Student: The target is DNA utilization protein GntX from Candidatus Ornithobacterium hominis, possibly just one domain of it: MQRLLDIIIPSRCLHCSRILPTHQHLCISCLHQLPYTHWEFHRPNQIHENFSSLKNFLGGNALLFYTHGNATYKLLHANKYYNQPQVGKFLAQLSFYKLHEIDFEAVIPIPSHSNTLKSRGYNQTHLIAESIANEFNVPVYKSCLKRIKQSSSQTKKNRKQRLSVSAENFICQQKISEKKVLFIDDVITTGGTLKACIQSFLEKNDTSFYIFCLAQAN
The starting binder, a nanobody numbered sequentially along the chain shown: QVQLVESGGGLAQAGGSLRLSCAASGRMYSSMEYAWFRQPPGKEREFVAAGLFLLGFIYYADSVKGRFTISRDNAKNTVYLQMNSLKPEDTAVYYCAATPFNPGPFPGGVKYWGQGTQVTVSS

Predicted structure:
Amino acid sequence: MQRLLDIIIPSRCLHCSRILPTHQHLCISCLHQLPYTHWEFHRPNQIHENFSSLKNFLGGNALLFYTHGNATYKLLHANKYYNQPQVGKFLAQLSFYKLHEIDFEAVIPIPSHSNTLKSRGYNQTHLIAESIANEFNVPVYKSCLKRIKQSSSQTKKNRKQRLSVSAENFICQQKISEKKVLFIDDVITTGGTLKACIQSFLEKNDTSFYIFCLAQAN
Amino acid sequence: QVQLVESGGGLAQAGGSLRLSCAASGRMYSSMEYAWFRQPPGKEREFVAAGLFLLGFIYYADSVKGRFTISRDNAKNTVYLQMNSLKPEDTAVYYCAATPFNPGPFPGGVKYWGQGTQVTVSS
């Protein structure tokens, strides 16, 4: 059923602004012109470069390249993405063709950045993971990984410790029974935060894993 | 390893309606793009309609816009072509087609074809 807002304010392509049918986010032309990575999970790519040293790593992939001002930027970091949870679902659905390359038994979203929770009251990475889990009929473990807060006084007191191996602290709260999992994040750069999360998981779990991100940044 | 079987063809009068069905079996993905093509007598096969239903993309040839509707029933793995306001020019063998969605730089052609169903529209 068409919503009243769609009648009053028609949907527009997030890239070229042409008027679209209800519930579309991109026109077909812009869909085909997105900056896809064209990566494969089992072939070398930037995620392999950053994660191949981790125990039980099986492969990694990203849907899009992210650069400031490009189409991916407009989809992910415009107010529309953070105010429109349907955009996250759309990007997850667009990624399904890549995810059919692999076999996984559960989905684990990386803990969200605090600014995302503050602006929306929800975790967009959780919503993406849920969309994937529903499609592939596997469970999602939303509470498996958690950030550990550092006090500002502790941070200042241990300046030399801030230069140590891990810049961010995470704890895995759960031991799972699945043998292969898919870790989900929205945007990855070098993957330092993601690596710390996965290392904390591997301390409790002897599980093989894939990594998937909606976007790879420079 | 996808098989497509069309049905619902036959004889119709101009101005009438027909509904074609395409039953899909085998290894299906939710991200499949489905299409209908037709081959009029003595002419090359031509595009009619296509749907990437997962993402909500549907498009039609100009000659059928407003008269034909492509749709899908996920529960039955079946794609439909509702043909209204039929014209004698719609007479053709209608083919169902499917290909996995892939936005790569070298998109392939149609991967899977059905055997076709005859539609004949009399004056």
What does the site look like?

Tutor: It is a largely greasy, aromatic surface. Target helices supply I28, L31, F90, L94, F96 and Y97, with H32, Q93, H100 and E135 among them; nearby loops add Q24, L26, Y36 and H38. In the starting pose, the binder's CDR2 does much of the packing: F57 sits among Q24, L26, C27, I28 and L31, while L54 and L55 cover F90, Q93, L94 and F96. CDR1 offers Y29 to H100 and S30 to E135. CDR3 places F101 and P103 near Y97. Structures and binding changes alike are a computational model's predictions, not observations.

Student: Thinking about P103L with P105N for the binder, both in CDR3. Worth it?

Tutor: Probably not; binding is predicted to fall. P103 packs on the target's Y36 and Y97, and P105 on H38. L103 turns to H32 instead, packing there and making a backbone H-bond, while N105 finds no steady partner. The likely problem is lost packing, though the two mutations can't be separated. The baseline stays.

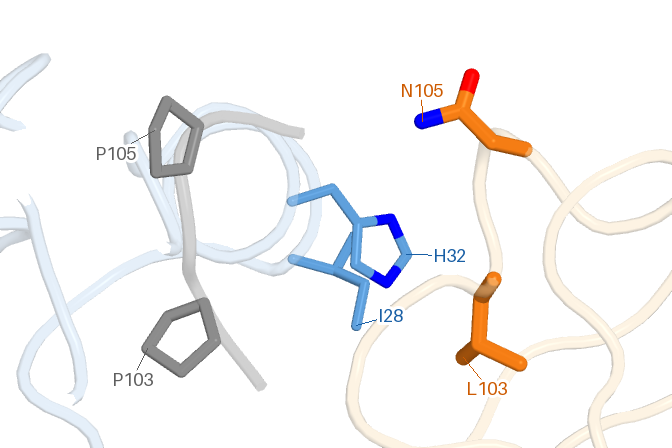
Close-up of P103L and P105N, old binder laid onto the new pose: old side chains gray, new ones orange, target residues I28 and H32 blue. Each close-up shows one of several predicted models, with close polar atoms joined by dashes; the description keeps to bonds found in a majority of the models.

Student: Does the L54V, P103A variant retain, exceed or fall short of the baseline's binding?

Tutor: It falls short, by prediction. V54 in CDR2 only grazes Q93, where L54 packs on Q93 and F96, and A103 loses Y36 and Y97 altogether. The whole pose shifts, bringing new contacts from S31, F101 and N102 to the target's Y97 or Y36, but they don't rescue it. Both replacements are smaller, so lost packing is a reasonable inference. The baseline is unchanged.

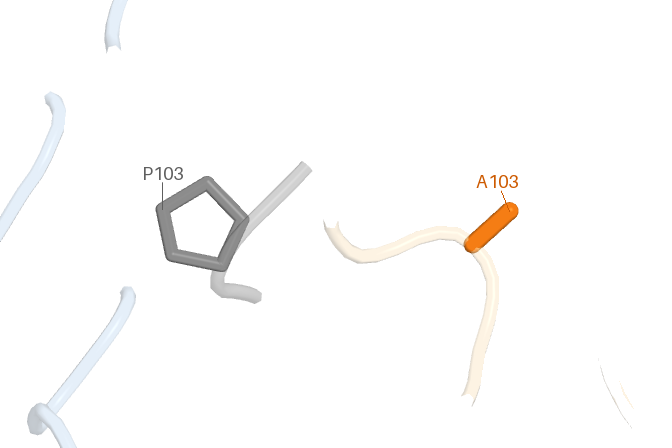
Close-up of P103A, old binder laid onto the new pose; no target residue is close enough to be drawn.

Student: Is Y29P, in CDR1, expected to increase the binder's affinity for the target?

Tutor: No; no real change is expected. Y29 packs on H100, and so does P29. N102 also picks up packing on Y97. Proline probably offers enough surface to stand in for the ring here. The mutation isn't carried forward.

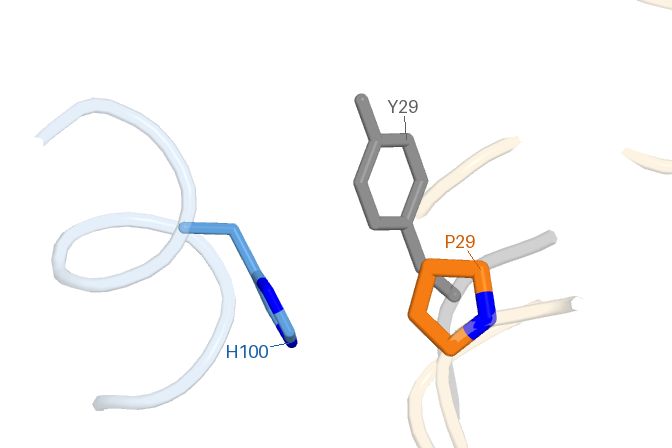
Close-up of Y29P, with target residue H100.

Student: Is complex formation favoured or disfavoured by L54V, L55D and G56L together, all in CDR2?

Tutor: Disfavoured, the model predicts. V54 trades F96 for F90 and keeps Q93. D55 gains H-bonds to H25's side chain and backbone and packs on Q24, but gives up Q93 and L94. L56 keeps the backbone H-bond to Q24 that G56 makes. One plausible reason is that a charged side chain is costly to bury beside greasy residues, even with new H-bonds, though the trio hides each mutation's share. The baseline stands.

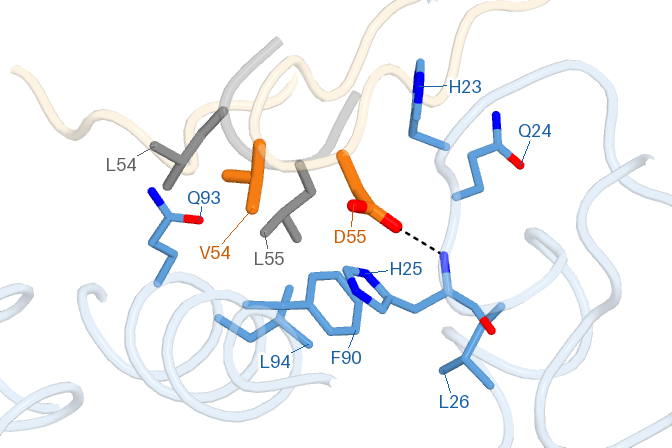
Close-up of L55D and L54V, with target residues H23, Q24, H25, L26, F90, Q93 and L94.

Student: With Y29P, F57Y and F101P, would the binder hold onto the target more firmly?

Tutor: Yes, far more firmly, by prediction, and this variant becomes the baseline. Y57 keeps most of F57's packing, loses C27, adds F90 and H-bonds to the backbone of L26. P101 still packs on L94 and Y97 but leaves L31. P29 reaches Y97 as well as H100. Elsewhere S31 H-bonds to Y97's backbone and packs on F96, and E33 H-bonds to H32, while P103 lets go of Y97. Tyrosine's ring plus a polar hydroxyl may suit the spot well. Y29P alone changed little, but nothing here separates F57Y from F101P.

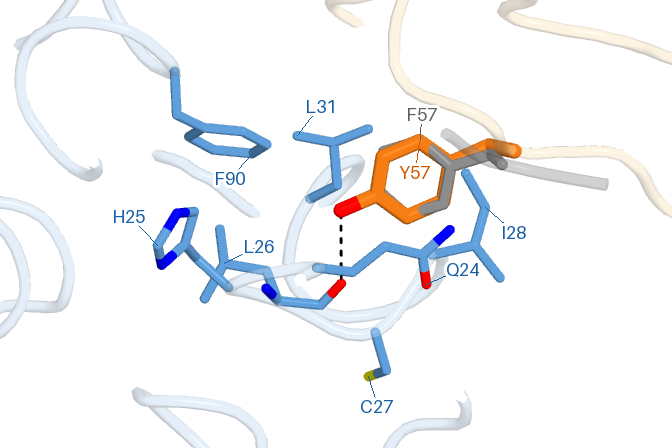
Close-up of F57Y, with target residues Q24, H25, L26, C27, I28, L31 and F90.

Student: Thinking about L55V on that new baseline. Worth it?

Tutor: Not for binding; the prediction is about level. L55 packs on F90, Q93 and L94; V55 keeps the first two and drops L94. The smaller side chain is still greasy, which may be enough. L55 stays in the baseline.

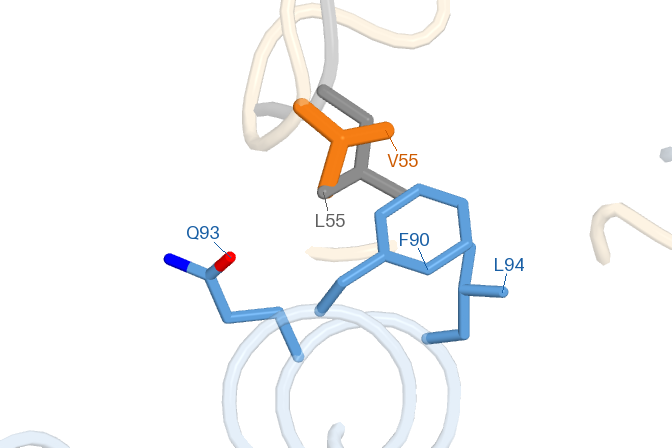
Close-up of L55V, with target residues F90, Q93 and L94.

Student: Does Y57D retain, exceed or fall short of the baseline's binding?

Tutor: It falls far short, by prediction. Y57 packs on Q24, L26, I28, L31 and F90 and H-bonds to L26's backbone. With D57 the model can't place the binder with confidence, so there are no new contacts to interpret. As a single mutation it is informative: a short, charged side chain probably can't replace a large ring among greasy neighbours. The baseline holds.

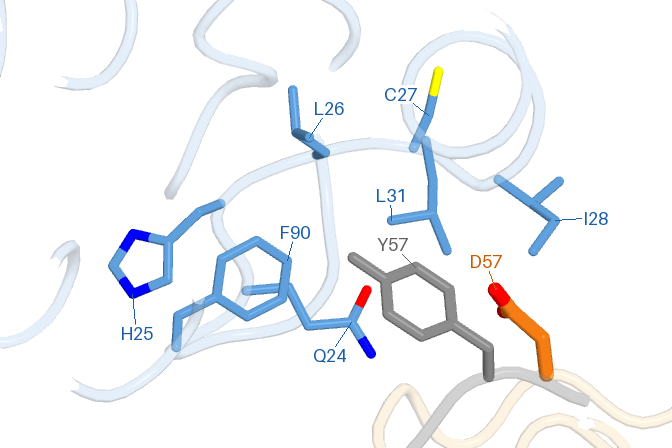
Close-up of Y57D, with target residues Q24, H25, L26, C27, I28, L31 and F90.

Student: Is Y57D combined with Y59F expected to increase affinity?

Tutor: No; a large decrease is expected. Y59, also in CDR2, packs on I28 and H32 in the baseline. Again the modelled pose is too uncertain to read. Y57D alone already does this much harm, so the pair says little about F59. Neither mutation is kept.

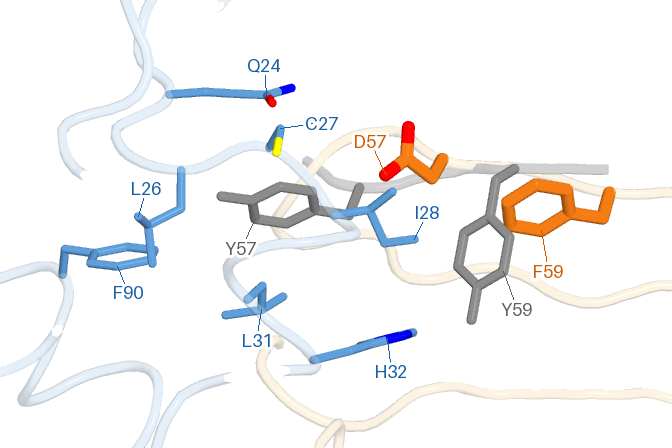
Close-up of Y57D and Y59F, with target residues Q24, L26, C27, I28, L31, H32 and F90.

Student: Is complex formation favoured or disfavoured by L55M with Y59K?

Tutor: Strongly disfavoured, by prediction. M55 moves onto L26, L31 and F90, with a backbone H-bond to Q24, leaving Q93 and L94. K59 makes no steady contact, so the packing on I28 and H32 goes. S30 also loses its H-bond to E135. Swapping an aromatic ring for a charged chain beside I28 is a likely fault, but M55 may share the blame. The baseline remains.

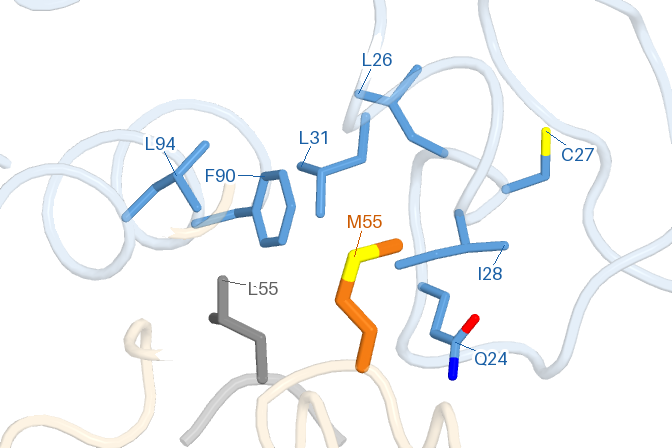
Close-up of L55M, with target residues Q24, L26, C27, I28, L31, F90 and L94.

Student: With N102D in CDR3, would the binder hold on more firmly?

Tutor: Yes, more firmly, the model predicts, and D102 joins the baseline. N102 packs on Y36 and H38 and H-bonds to Y97. D102 keeps all that and adds an H-bond to H38. A negative charge probably suits a histidine, which can carry a positive one. L52 also gains packing on L31, while S31 loses F96.

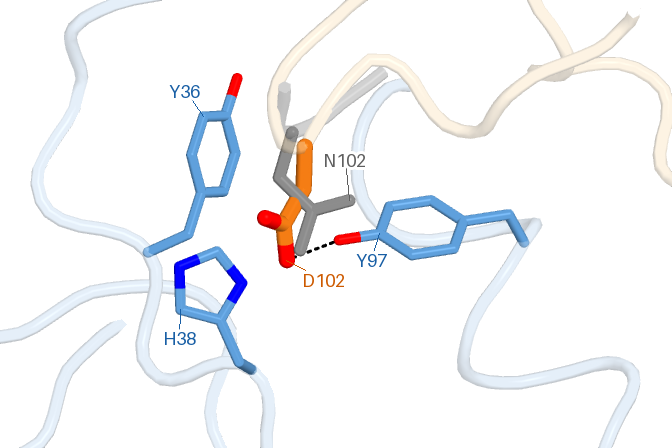
Close-up of N102D, with target residues Y36, H38 and Y97.

Student: Thinking about P29Y with Y57T. Worth it?

Tutor: Probably not; binding is predicted to fall sharply. No trustworthy pose emerges, so the contacts of P29 with Y97 and H100, and those of Y57, have no readable replacements. Threonine keeps a hydroxyl but has no ring, which makes Y57T the likelier culprit, though the pair doesn't prove it. The baseline stays put.

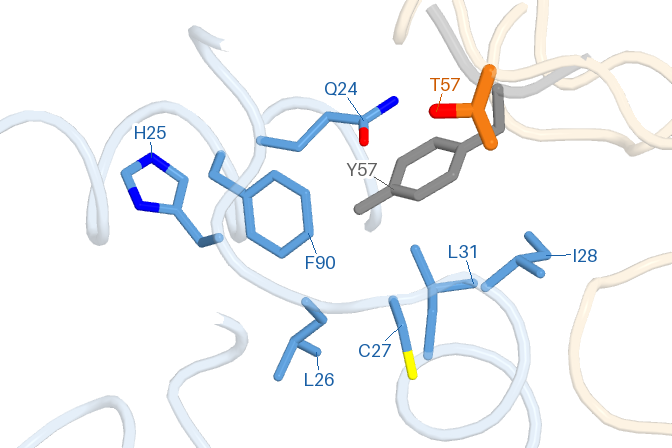
Close-up of Y57T, the variant laid onto the earlier design's pose, with target residues Q24, H25, L26, C27, I28, L31 and F90.

Student: Does P29M, S30D, Y57S retain, exceed or fall short of the baseline's binding?

Tutor: It falls far short, by prediction, once more without a dependable pose. Serine, like threonine, lacks the ring. S30 H-bonds to E135 in the baseline, and D30 would bring a second negative charge near that acid. Either could hurt; the variant can't say which. Nothing carries forward.

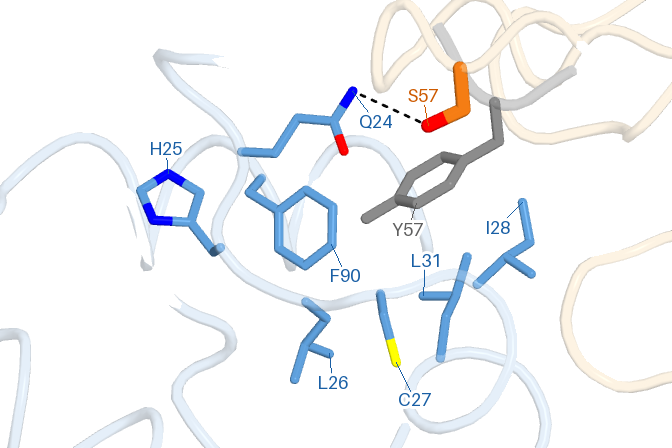
Close-up of Y57S, with target residues Q24, H25, L26, C27, I28, L31 and F90.

Student: Is S31A with Y59D expected to increase affinity?

Tutor: No; a large decrease is expected. S31 H-bonds to the backbone of Y97; A31, with no hydroxyl, only brushes Q93, F96 and Y97. D59 loses Y59's packing on I28 and finds no steady partner. Both losses fit the result, but their shares are unknown. The baseline is kept.

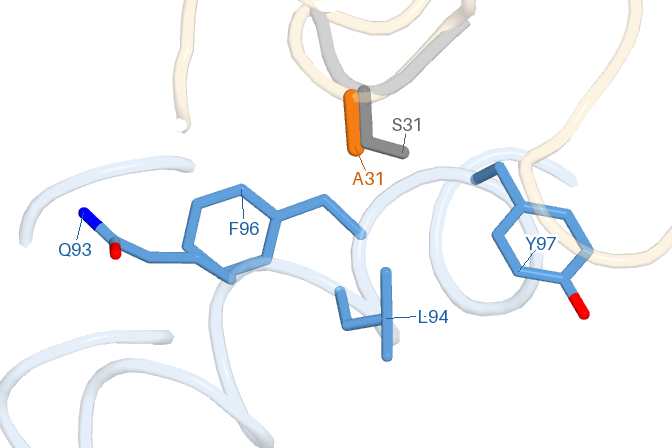
Close-up of S31A, with target residues Q93, L94, F96 and Y97.

Student: Is complex formation favoured or disfavoured by M28I, in CDR1, with P103R?

Tutor: Favoured, by prediction, and both mutations are carried forward. The contacts don't really explain why. Residue 28 has no steady target contact before or after, and residue 103 goes from grazing H32 to grazing H38. S31 gains packing on L94, a modest change. Neither mutation can claim the credit.

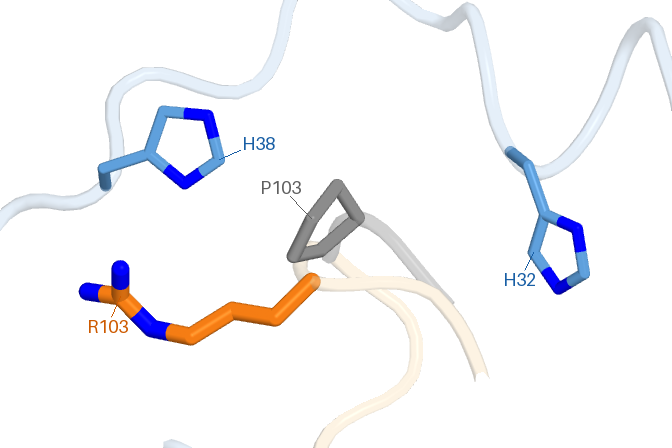
Close-up of P103R, with target residues H32 and H38.

Student: So which design ends up best?

Tutor: This last one, carrying M28I, Y29P, F57Y, F101P, N102D and P103R, and predicted to bind far better than the start: QVQLVESGGGLAQAGGSLRLSCAASGRIPSSMEYAWFRQPPGKEREFVAAGLFLLGYIYYADSVKGRFTISRDNAKNTVYLQMNSLKPEDTAVYYCAATPPDRGPFPGGVKYWGQGTQVTVSS

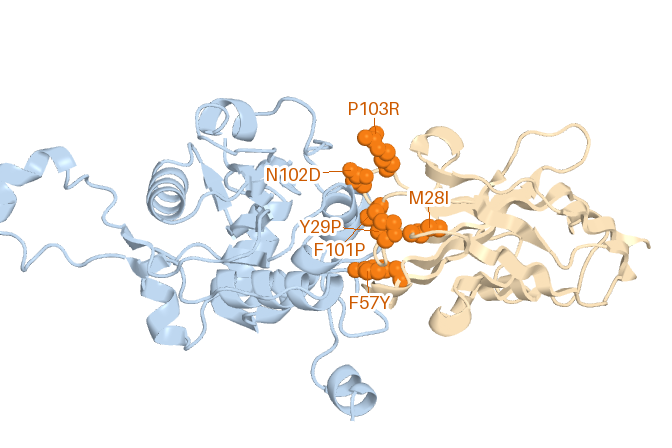
The whole final complex, target pale blue and binder pale orange, with side chains that differ from the start as orange spheres.

Student: What does this target want from a binder?

Tutor: The predictions favor a large aromatic at 57, ideally tyrosine, set among Q24, L26, I28, L31 and F90. Aspartate there fails by itself, and threonine and serine fail in company. At 55 they favor a greasy side chain: leucine and valine come out level, while aspartate and methionine appear only in losing combinations. Leucine at 54 looks worth keeping, since valine is in two weaker variants, never alone. Tyrosine at 59 also seems wise, with lysine and aspartate both in poor pairs and phenylalanine untested by itself.

In CDR1, serines at 30 and 31 supply H-bonds to E135 and to Y97's backbone; replacing them coincides with large losses, always alongside other changes. Position 29 is forgiving, at least between tyrosine and proline. In CDR3, aspartate at 102 is the clearest single gain, facing H38, Y36 and Y97. Proline at 101 and arginine at 103 sit in improved designs, but their own contributions remain open. Above all, avoid putting charge or small polar side chains into the greasy CDR2 contact.